# Changing a nanobody against the hydrogenase maturation factor HypA

Target, HypA from Coriobacteriales: MHELGIVYHIIRDVENVARANGVCHVSSVTLLLGEVSGVVPDLLLDAWRWAADKKSITQGAELIVEPVEAVTHCEACGRDYATVEHGKTCPHCGSGETYLLQGQEVMIKQIETPDEDPAGAAPDGPSDAPDAVDAANPLHIA

Starting nanobody: QVQLVESGGGLVQAEGSLRLSCLVSGDTSNFYNMGWYRQAPGKQREFVARILGFIITSYADSVRGRFTISKDNSKKTLYLQMGSLQPEDTAVYYCRLTESGSYWGQGTQVTVSS

Predicted starting complex, target first:
């Protein structure tokens, strides 16, 4: 099942980020999920419940799915349009010179931890840890 | 030589919303561990929310689901979006930056009336 493979990648990435920041447990993971990603949210959530409870860092953690609308850009007229309704043909000018701007995302947006002050973290945060991502640049799922 | 200046406080009715801002100025490249704390009259200062980097957050149970912490490094600004405000949220809200020690702002008053 593709959803279970995606869940394994999410858990790995969460473990890496949590460990780099001295975080021992997470309470939730928010995932940006594109409308045309091909990922079925209910199957993803089922796989998450099963796999996440097997890892100490993600045990009991909730997976929160935030949908991302699929939007296409027309290069001929410069307008954007909803991908699902119109596909590759611009509804404004009829051009096929279009490309998808968004809607294929499978990305970690945010991780919540119950800890006020993560145990084991350095007082200043990790100086040699991987850079944390911001909301404008979420972690990508491989 | 780091200064934190909070803004966005004020008077709001119960169930209302406010967004607090904290501008970081001065000579630091470390905006990694930032948070919000609050102090009501006659009480100790308490934790509200924290963000490590941009993606790892934690919240006090009393505000979880109602408040959202975020930051914008390009503007050197920490935010607290407060929703579904209750009179119990009335306090002075302080921004904190933690590095080798702690830096605190002077606070901004939030008053929630019923």
């Amino acid at each position: 099942m593709h959803e279970l493979g995606i869940v394994y990648h999410i858990i790995r990435d969460v473990e890496n980020v949590a460990r780099a920041n001295g975080v021992c447990h997470v309470s939730s993971v928010t995932l940006l999920l594109g409308e045309v990603s091909g990922v079925v949210p209910d199957l993803l959530l089922d796989a998450w419940r099963w796999a996440a409870d097997k890892k100490s860092i993600t045990q009991g953690a909730e997976l929160i799915v935030e949908p991302v609308e699929a939007v296409t850009h027309c290069e001929a007229c410069g307008r954007d349009y909803a991908t699902v309704e119109h596909g590759k043909t611009c509804p404004h000018c009829g051009s096929g010179e279009t490309y998808l701007l968004q809607g294929q995302e499978v990305m970690i947006k945010q991780i919540e931890t119950p800890d006020e002050d993560p145990a084991g973290a350095a007082p200043d945060g990790p100086s040699d840890a991987p850079d944390a991502v911001d909301a404008a640049n979420p972690l990508h799922i491989a | 030589q780091v200064q934190l200046v909070e803004s966005g406080g004020g008077l709001v009715q119960a169930e209302g919303s406010l967004r607090l801002s904290c501008l970081v100025s001065g000579d630091t490249s470390n905006f990694y561990n930032m948070g919000w704390y609050r102090q009501a009259p006659g009480k100790q200062r308490e934790f509200v929310a924290r963000i490590l980097g941009f993606i790892i957050t934690s919240y006090a149970d009393s505000v979880r689901g109602r408040f959202t912490i975020s930051k914008d490094n390009s503007k050197k600004t920490l935010y607290l979006q407060m929703g579904s405000l209750q009179p119990e949220d009335t306090a002075v809200y302080y921004c904190r930056l933690t590095e080798s020690g702690s830096y605190w702002g002077q606070g901004t008053q939030v008053t929630v009336s019923s």

The site on the target spans a helix bearing Val17 and Asn21, a strand from Ile108 to Thr113, and the acidic loop that follows. The binder's CDR2 lies along that strand, its Ile55 and Thr57 making backbone hydrogen bonds to it, while framework Arg64 forms a salt bridge with target Glu112.

All structures and binding effects here are predicted by computation, and none is measured. Residues are numbered sequentially along each chain, without an antibody numbering scheme. Each variant is made from, and compared with, the working design, meaning the best binder so far.

## 1. Positions 32 and 102

What does changing tyrosine 32 to asparagine and serine 102 to aspartate do to affinity?

Prediction: It raises it, and both changes are kept. Binder Asn32 hydrogen-bonds to target Asn21 as the bulkier tyrosine did, and position 102 has no lasting contact either way. The binder shifts, bringing its Ile56 against target Ile111, which may help, but neither change can be credited alone.

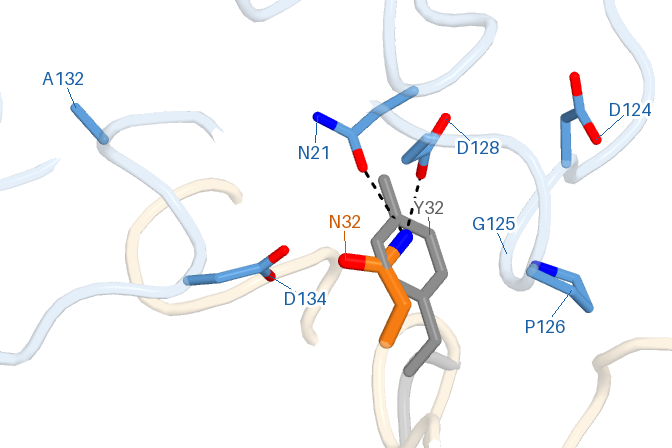
Tyrosine 32 to asparagine near target Asn21 and Asp134, with the old side chain gray, the new one orange and target residues blue. Each close-up shows one of several predicted models, with close polar atoms joined by dashes; the text counts only contacts that most of the models share.

## 2. Positions 57 and 99

Would threonine 57 to valine, with glutamate 99 to aspartate, be a gain or a loss for binding?

Prediction: A gain, and this becomes the working design. Binder Val57 keeps the backbone bonds to target Ile111 and Thr113 and adds packing against Gln110 and Glu112. A methyl in place of a hydroxyl plausibly suits the carbon stems of those side chains. Position 99 makes no steady contact.

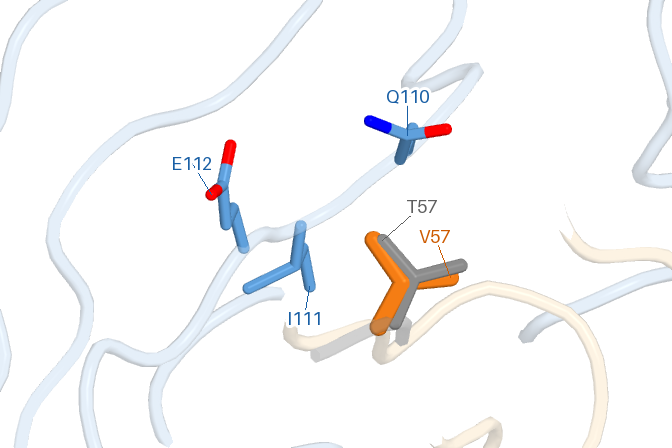
Threonine 57 to valine beside target Gln110, Ile111 and Glu112.

## 3. Positions 32 and 55

Does asparagine 32 to arginine, with isoleucine 55 to glycine, improve binding, or is it a liability?

Prediction: It's a liability. Binder Ile55 rests against target Val17, Lys109, Ile111, Val133 and Leu139. Glycine gives up that packing and the backbone bond to Ile111, a likely cause of the loss. Binder Arg32 also trades the hydrogen bond with target Asn21 for one to the Ser127 backbone.

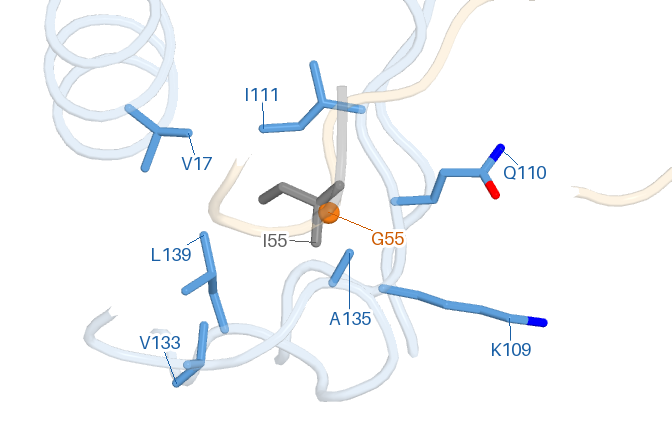
Isoleucine 55 to glycine among target Val17, Lys109, Ile111, Val133 and Leu139.

## 4. Positions 53 and 56

Might the variant with glycine 53 to histidine and isoleucine 56 to tryptophan bind more poorly?

Prediction: Yes, poorer binding is expected. Histidine reaches target Asp134, and tryptophan extends to target Val14, Ala18 and Val26. However, binder Ile55 loses its packing against target Val17 and Ile111, and binder Asn32 its hydrogen bond. The added bulk seems to displace useful contacts.

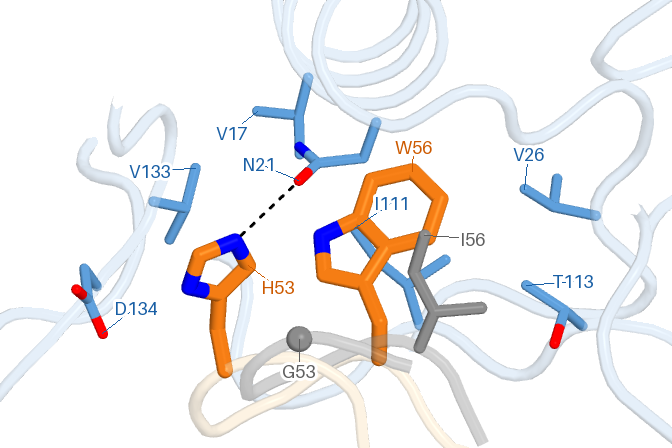
Isoleucine 56 to tryptophan and glycine 53 to histidine, with target Val17, Val26, Ile111 and Asp134.

## 5. Positions 57 and 58

What happens to affinity on changing valine 57 to glycine and serine 58 to methionine?

Prediction: It falls sharply. The variant cannot be placed reliably on the target, so its contacts are unknown. Glycine may loosen the paired strand, and methionine lacks the hydroxyl with which binder Ser58 bonds to the backbone of target Asp115.

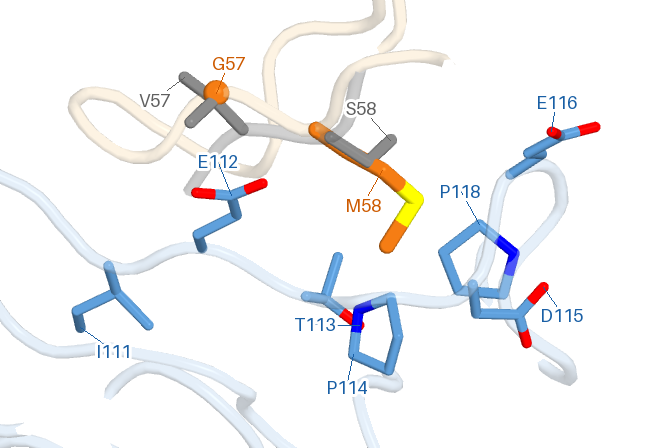
Valine 57 to glycine and serine 58 to methionine, laid onto the earlier pose beside target Ile111 to Glu116.

## 6. Positions 30 and 58

Would asparagine 30 to arginine, with serine 58 to asparagine, be a gain or a loss?

Prediction: A loss for binding. Serine sits against target Thr113 and bonds to the Asp115 backbone, whereas asparagine only grazes that stretch. Position 30 has no steady contact in either form, so a poorer fit at 58 is the likelier cause.

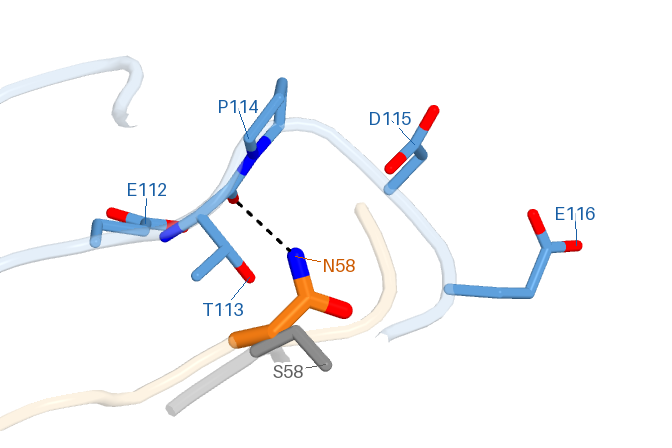
Serine 58 to asparagine beside target Thr113, Pro114 and Asp115.

## 7. Positions 50 and 55

Does arginine 50 to serine, with isoleucine 55 to valine, improve binding, or is it a liability?

Prediction: Neither; it's about neutral, and the working design stays. Serine loses arginine's hold on target Glu116. Valine touches less than isoleucine but retains target Val17 and the backbone bond to Ile111. New packing by binder Tyr37, Phe47 and Leu52 against the acidic loop may compensate.

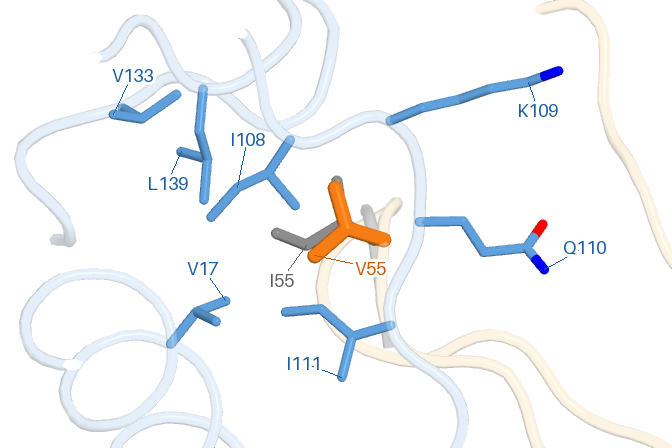
Isoleucine 55 to valine with target Val17, Lys109 and Ile111.

## 8. Positions 30 and 57

Might asparagine 30 to aspartate, with valine 57 to threonine, be expected to weaken binding?

Prediction: Yes, it should be weaker. Threonine gains a hydrogen bond to target Gln110 but loses valine's packing against Glu112, apparently a poor trade. Binder Asp30 makes no lasting contact, though its charge could matter.

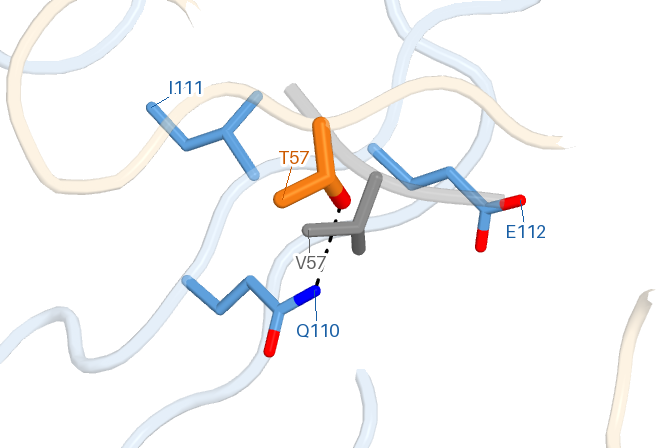
Valine 57 to threonine beside target Gln110, Ile111 and Glu112.

## 9. Positions 50 and 58

What does changing arginine 50 to lysine and serine 58 to tyrosine do to affinity?

Prediction: It lowers it greatly. Lysine forms a salt bridge with target Asp117, and tyrosine lies against Thr113 and Asp117. Yet the hydrogen bonds to the target backbone at Asp115 and Glu116 disappear, as does the one to Asn21. The ring may be too large for serine's place.

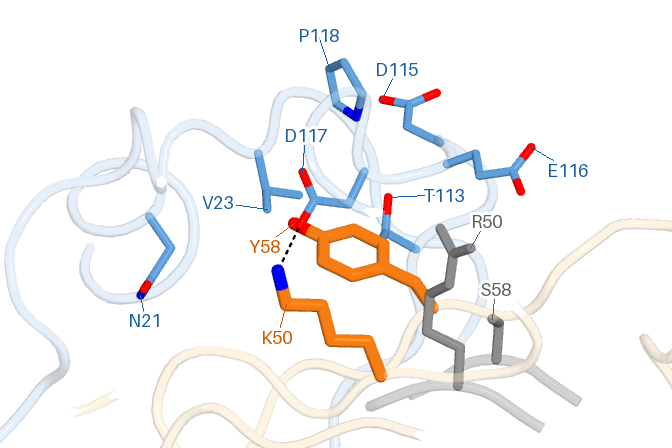
Serine 58 to tyrosine and arginine 50 to lysine, with target Thr113, Asp115, Glu116 and Asp117.

## 10. Positions 56 and 58

Would binding gain or lose from isoleucine 56 to aspartate and serine 58 to aspartate?

Prediction: It loses heavily, and no dependable bound arrangement emerges. Binder Ile56 normally nestles among target Val17, Asn21, Val23, Ile111 and Thr113. Burying a charge in this largely nonpolar patch is probably costly, and a second aspartate could repel the acidic loop.

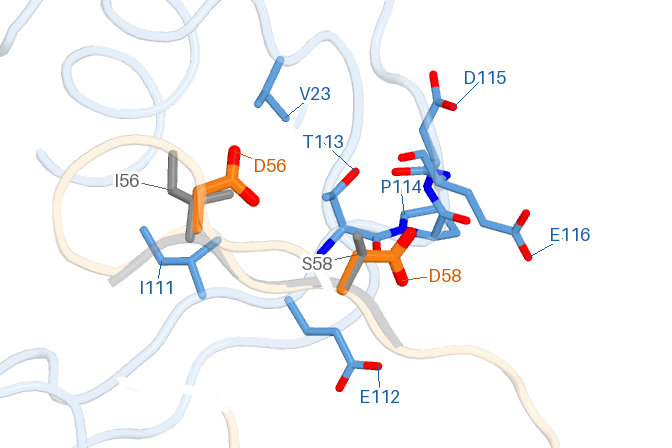
Isoleucine 56 to aspartate and serine 58 to aspartate, laid onto the earlier pose near target Val23, Ile111 and Asp115.

## 11. Positions 54 and 98

Does phenylalanine 54 to glutamate, with threonine 98 to valine, improve binding, or is it a liability?

Prediction: It improves binding, and both changes join the working design. Phenylalanine only brushes target Asp134, and neither new residue makes steady contact. As the binder shifts, its Asn32 and Ser58 even lose their hydrogen bonds to the target. The contacts do not explain this gain.

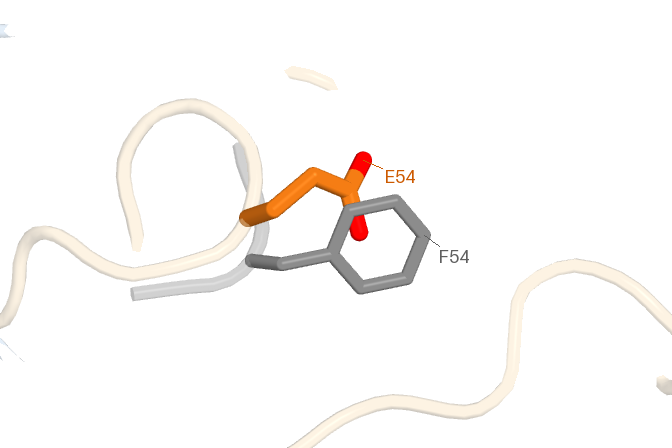
Phenylalanine 54 to glutamate, with the old binder laid onto the new pose and no target residue close enough to draw.

## 12. Positions 55 and 57

Might the variant with isoleucine 55 to glutamine and valine 57 to lysine bind more poorly?

Prediction: Yes, poorer binding is expected. The backbone pairing survives, and glutamine adds a hydrogen bond to the backbone of target Ile108. Both positions lose their side-chain packing, however, which suggests that strand pairing needs nonpolar support.

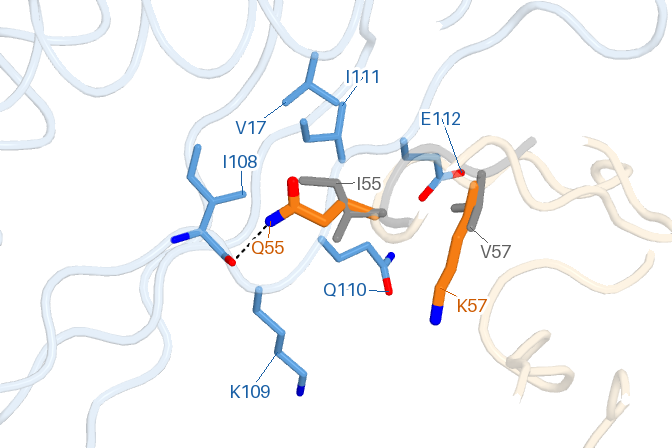
Isoleucine 55 to glutamine and valine 57 to lysine, with target Val17 and Ile108 to Glu112.

## 13. Positions 50 and 59

How does affinity respond to arginine 50 to tyrosine and tyrosine 59 to histidine?

Prediction: It drops. Both original residues only skim the target in the working design. The new tyrosine meets target Pro118 and Ala119, and histidine hydrogen-bonds to target Glu112. These added contacts leave the loss unexplained.

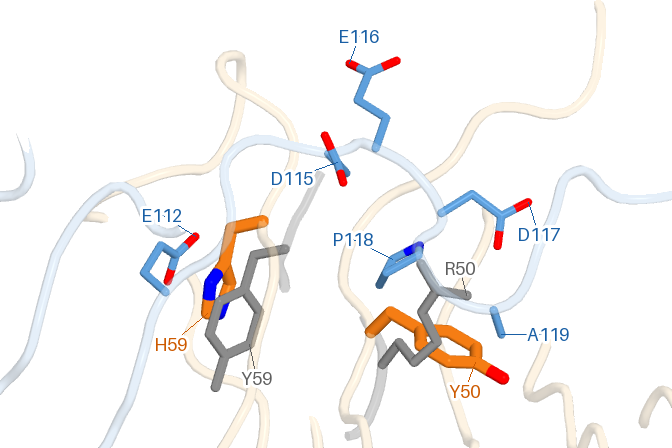
Arginine 50 to tyrosine and tyrosine 59 to histidine, with target Glu112, Pro118 and Ala119.

## 14. Positions 55 and 57

Would isoleucine 55 to valine, with valine 57 to threonine, be a gain or a loss for binding?

Prediction: A loss. The backbone bonds hold, but position 55 gives up target Val17 and position 57 gives up target Glu112. As in variant 8, threonine's hydrogen bond to target Gln110 appears not to repay the lost packing.

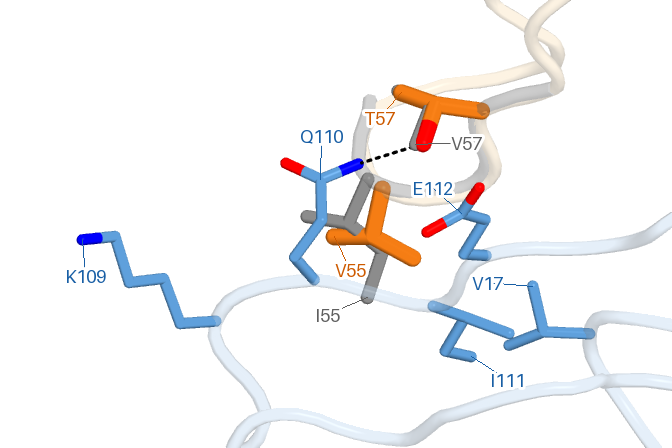
Isoleucine 55 to valine and valine 57 to threonine near target Val17, Gln110 and Glu112, with the old binder laid onto the new pose.

## 15. Positions 52 and 59

Does leucine 52 to tyrosine, with tyrosine 59 to glycine, improve binding, or is it a liability?

Prediction: It's a liability. Leucine lightly touches target Asn21 and Val23, whereas tyrosine presses against Val17, Ala20 and Asn21. Position 59 remains in marginal contact. The binder adopts a different pose, perhaps because the new ring pushes on the helix or glycine loosens CDR2.

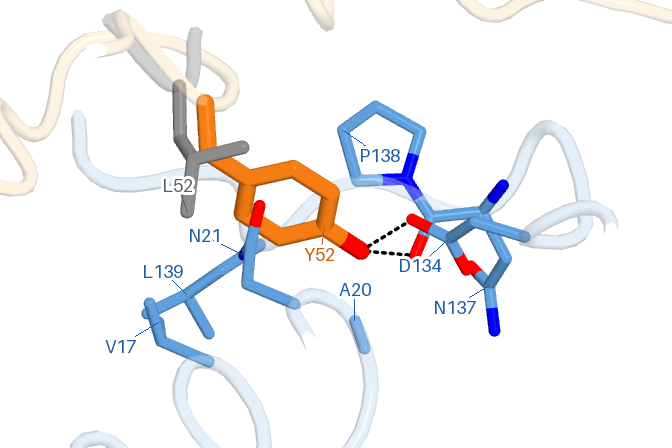
Leucine 52 to tyrosine near target Val17, Ala20 and Asn21, with the old binder laid onto the new pose.

## The resulting design

Variant 11 is the best overall and is predicted to bind far better than the start. It carries Asn32 and Asp102 from variant 1, Val57 and Asp99 from variant 2, and its own Glu54 and Val98.

Final nanobody: QVQLVESGGGLVQAEGSLRLSCLVSGDTSNFNNMGWYRQAPGKQREFVARILGEIIVSYADSVRGRFTISKDNSKKTLYLQMGSLQPEDTAVYYCRLVDSGDYWGQGTQVTVSS

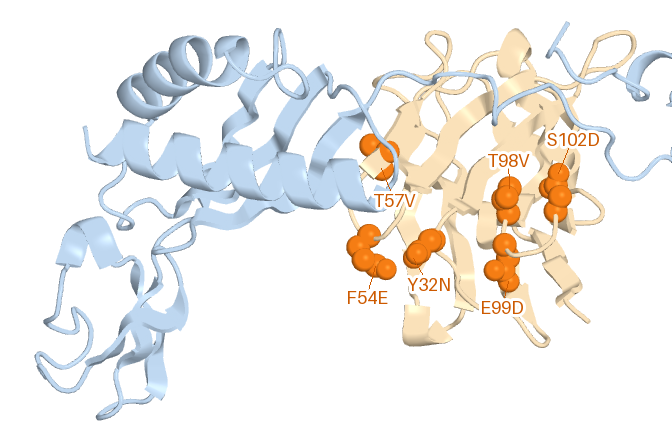
The whole final complex, with the target pale blue, the binder pale orange and side chains that differ from the start as orange spheres.

## What HypA wants from a binder

The predictions favor a CDR2 that pairs its backbone with target Ile111 and Thr113 and supports that pairing with branched, nonpolar side chains. Binder Ile55 and Ile56 fit between the target's helix and strand, while binder Val57 covers target Gln110 and Glu112. Small serine is favored at 58, where every replacement fares worse, though always alongside another change.

The framework completes the modelled interface: binder Arg64 pairs with target Glu112, binder Phe47 meets target Asp115, and binder Arg45 and Trp104 lie against target Pro123.

The results argue against glycine, polar or charged residues at binder positions 55 to 57, and against large rings at 56 or 58. Since the changes come in pairs, these preferences are inferences, but the predictions repeatedly favor preserving this snug packing over trading it for an extra hydrogen bond.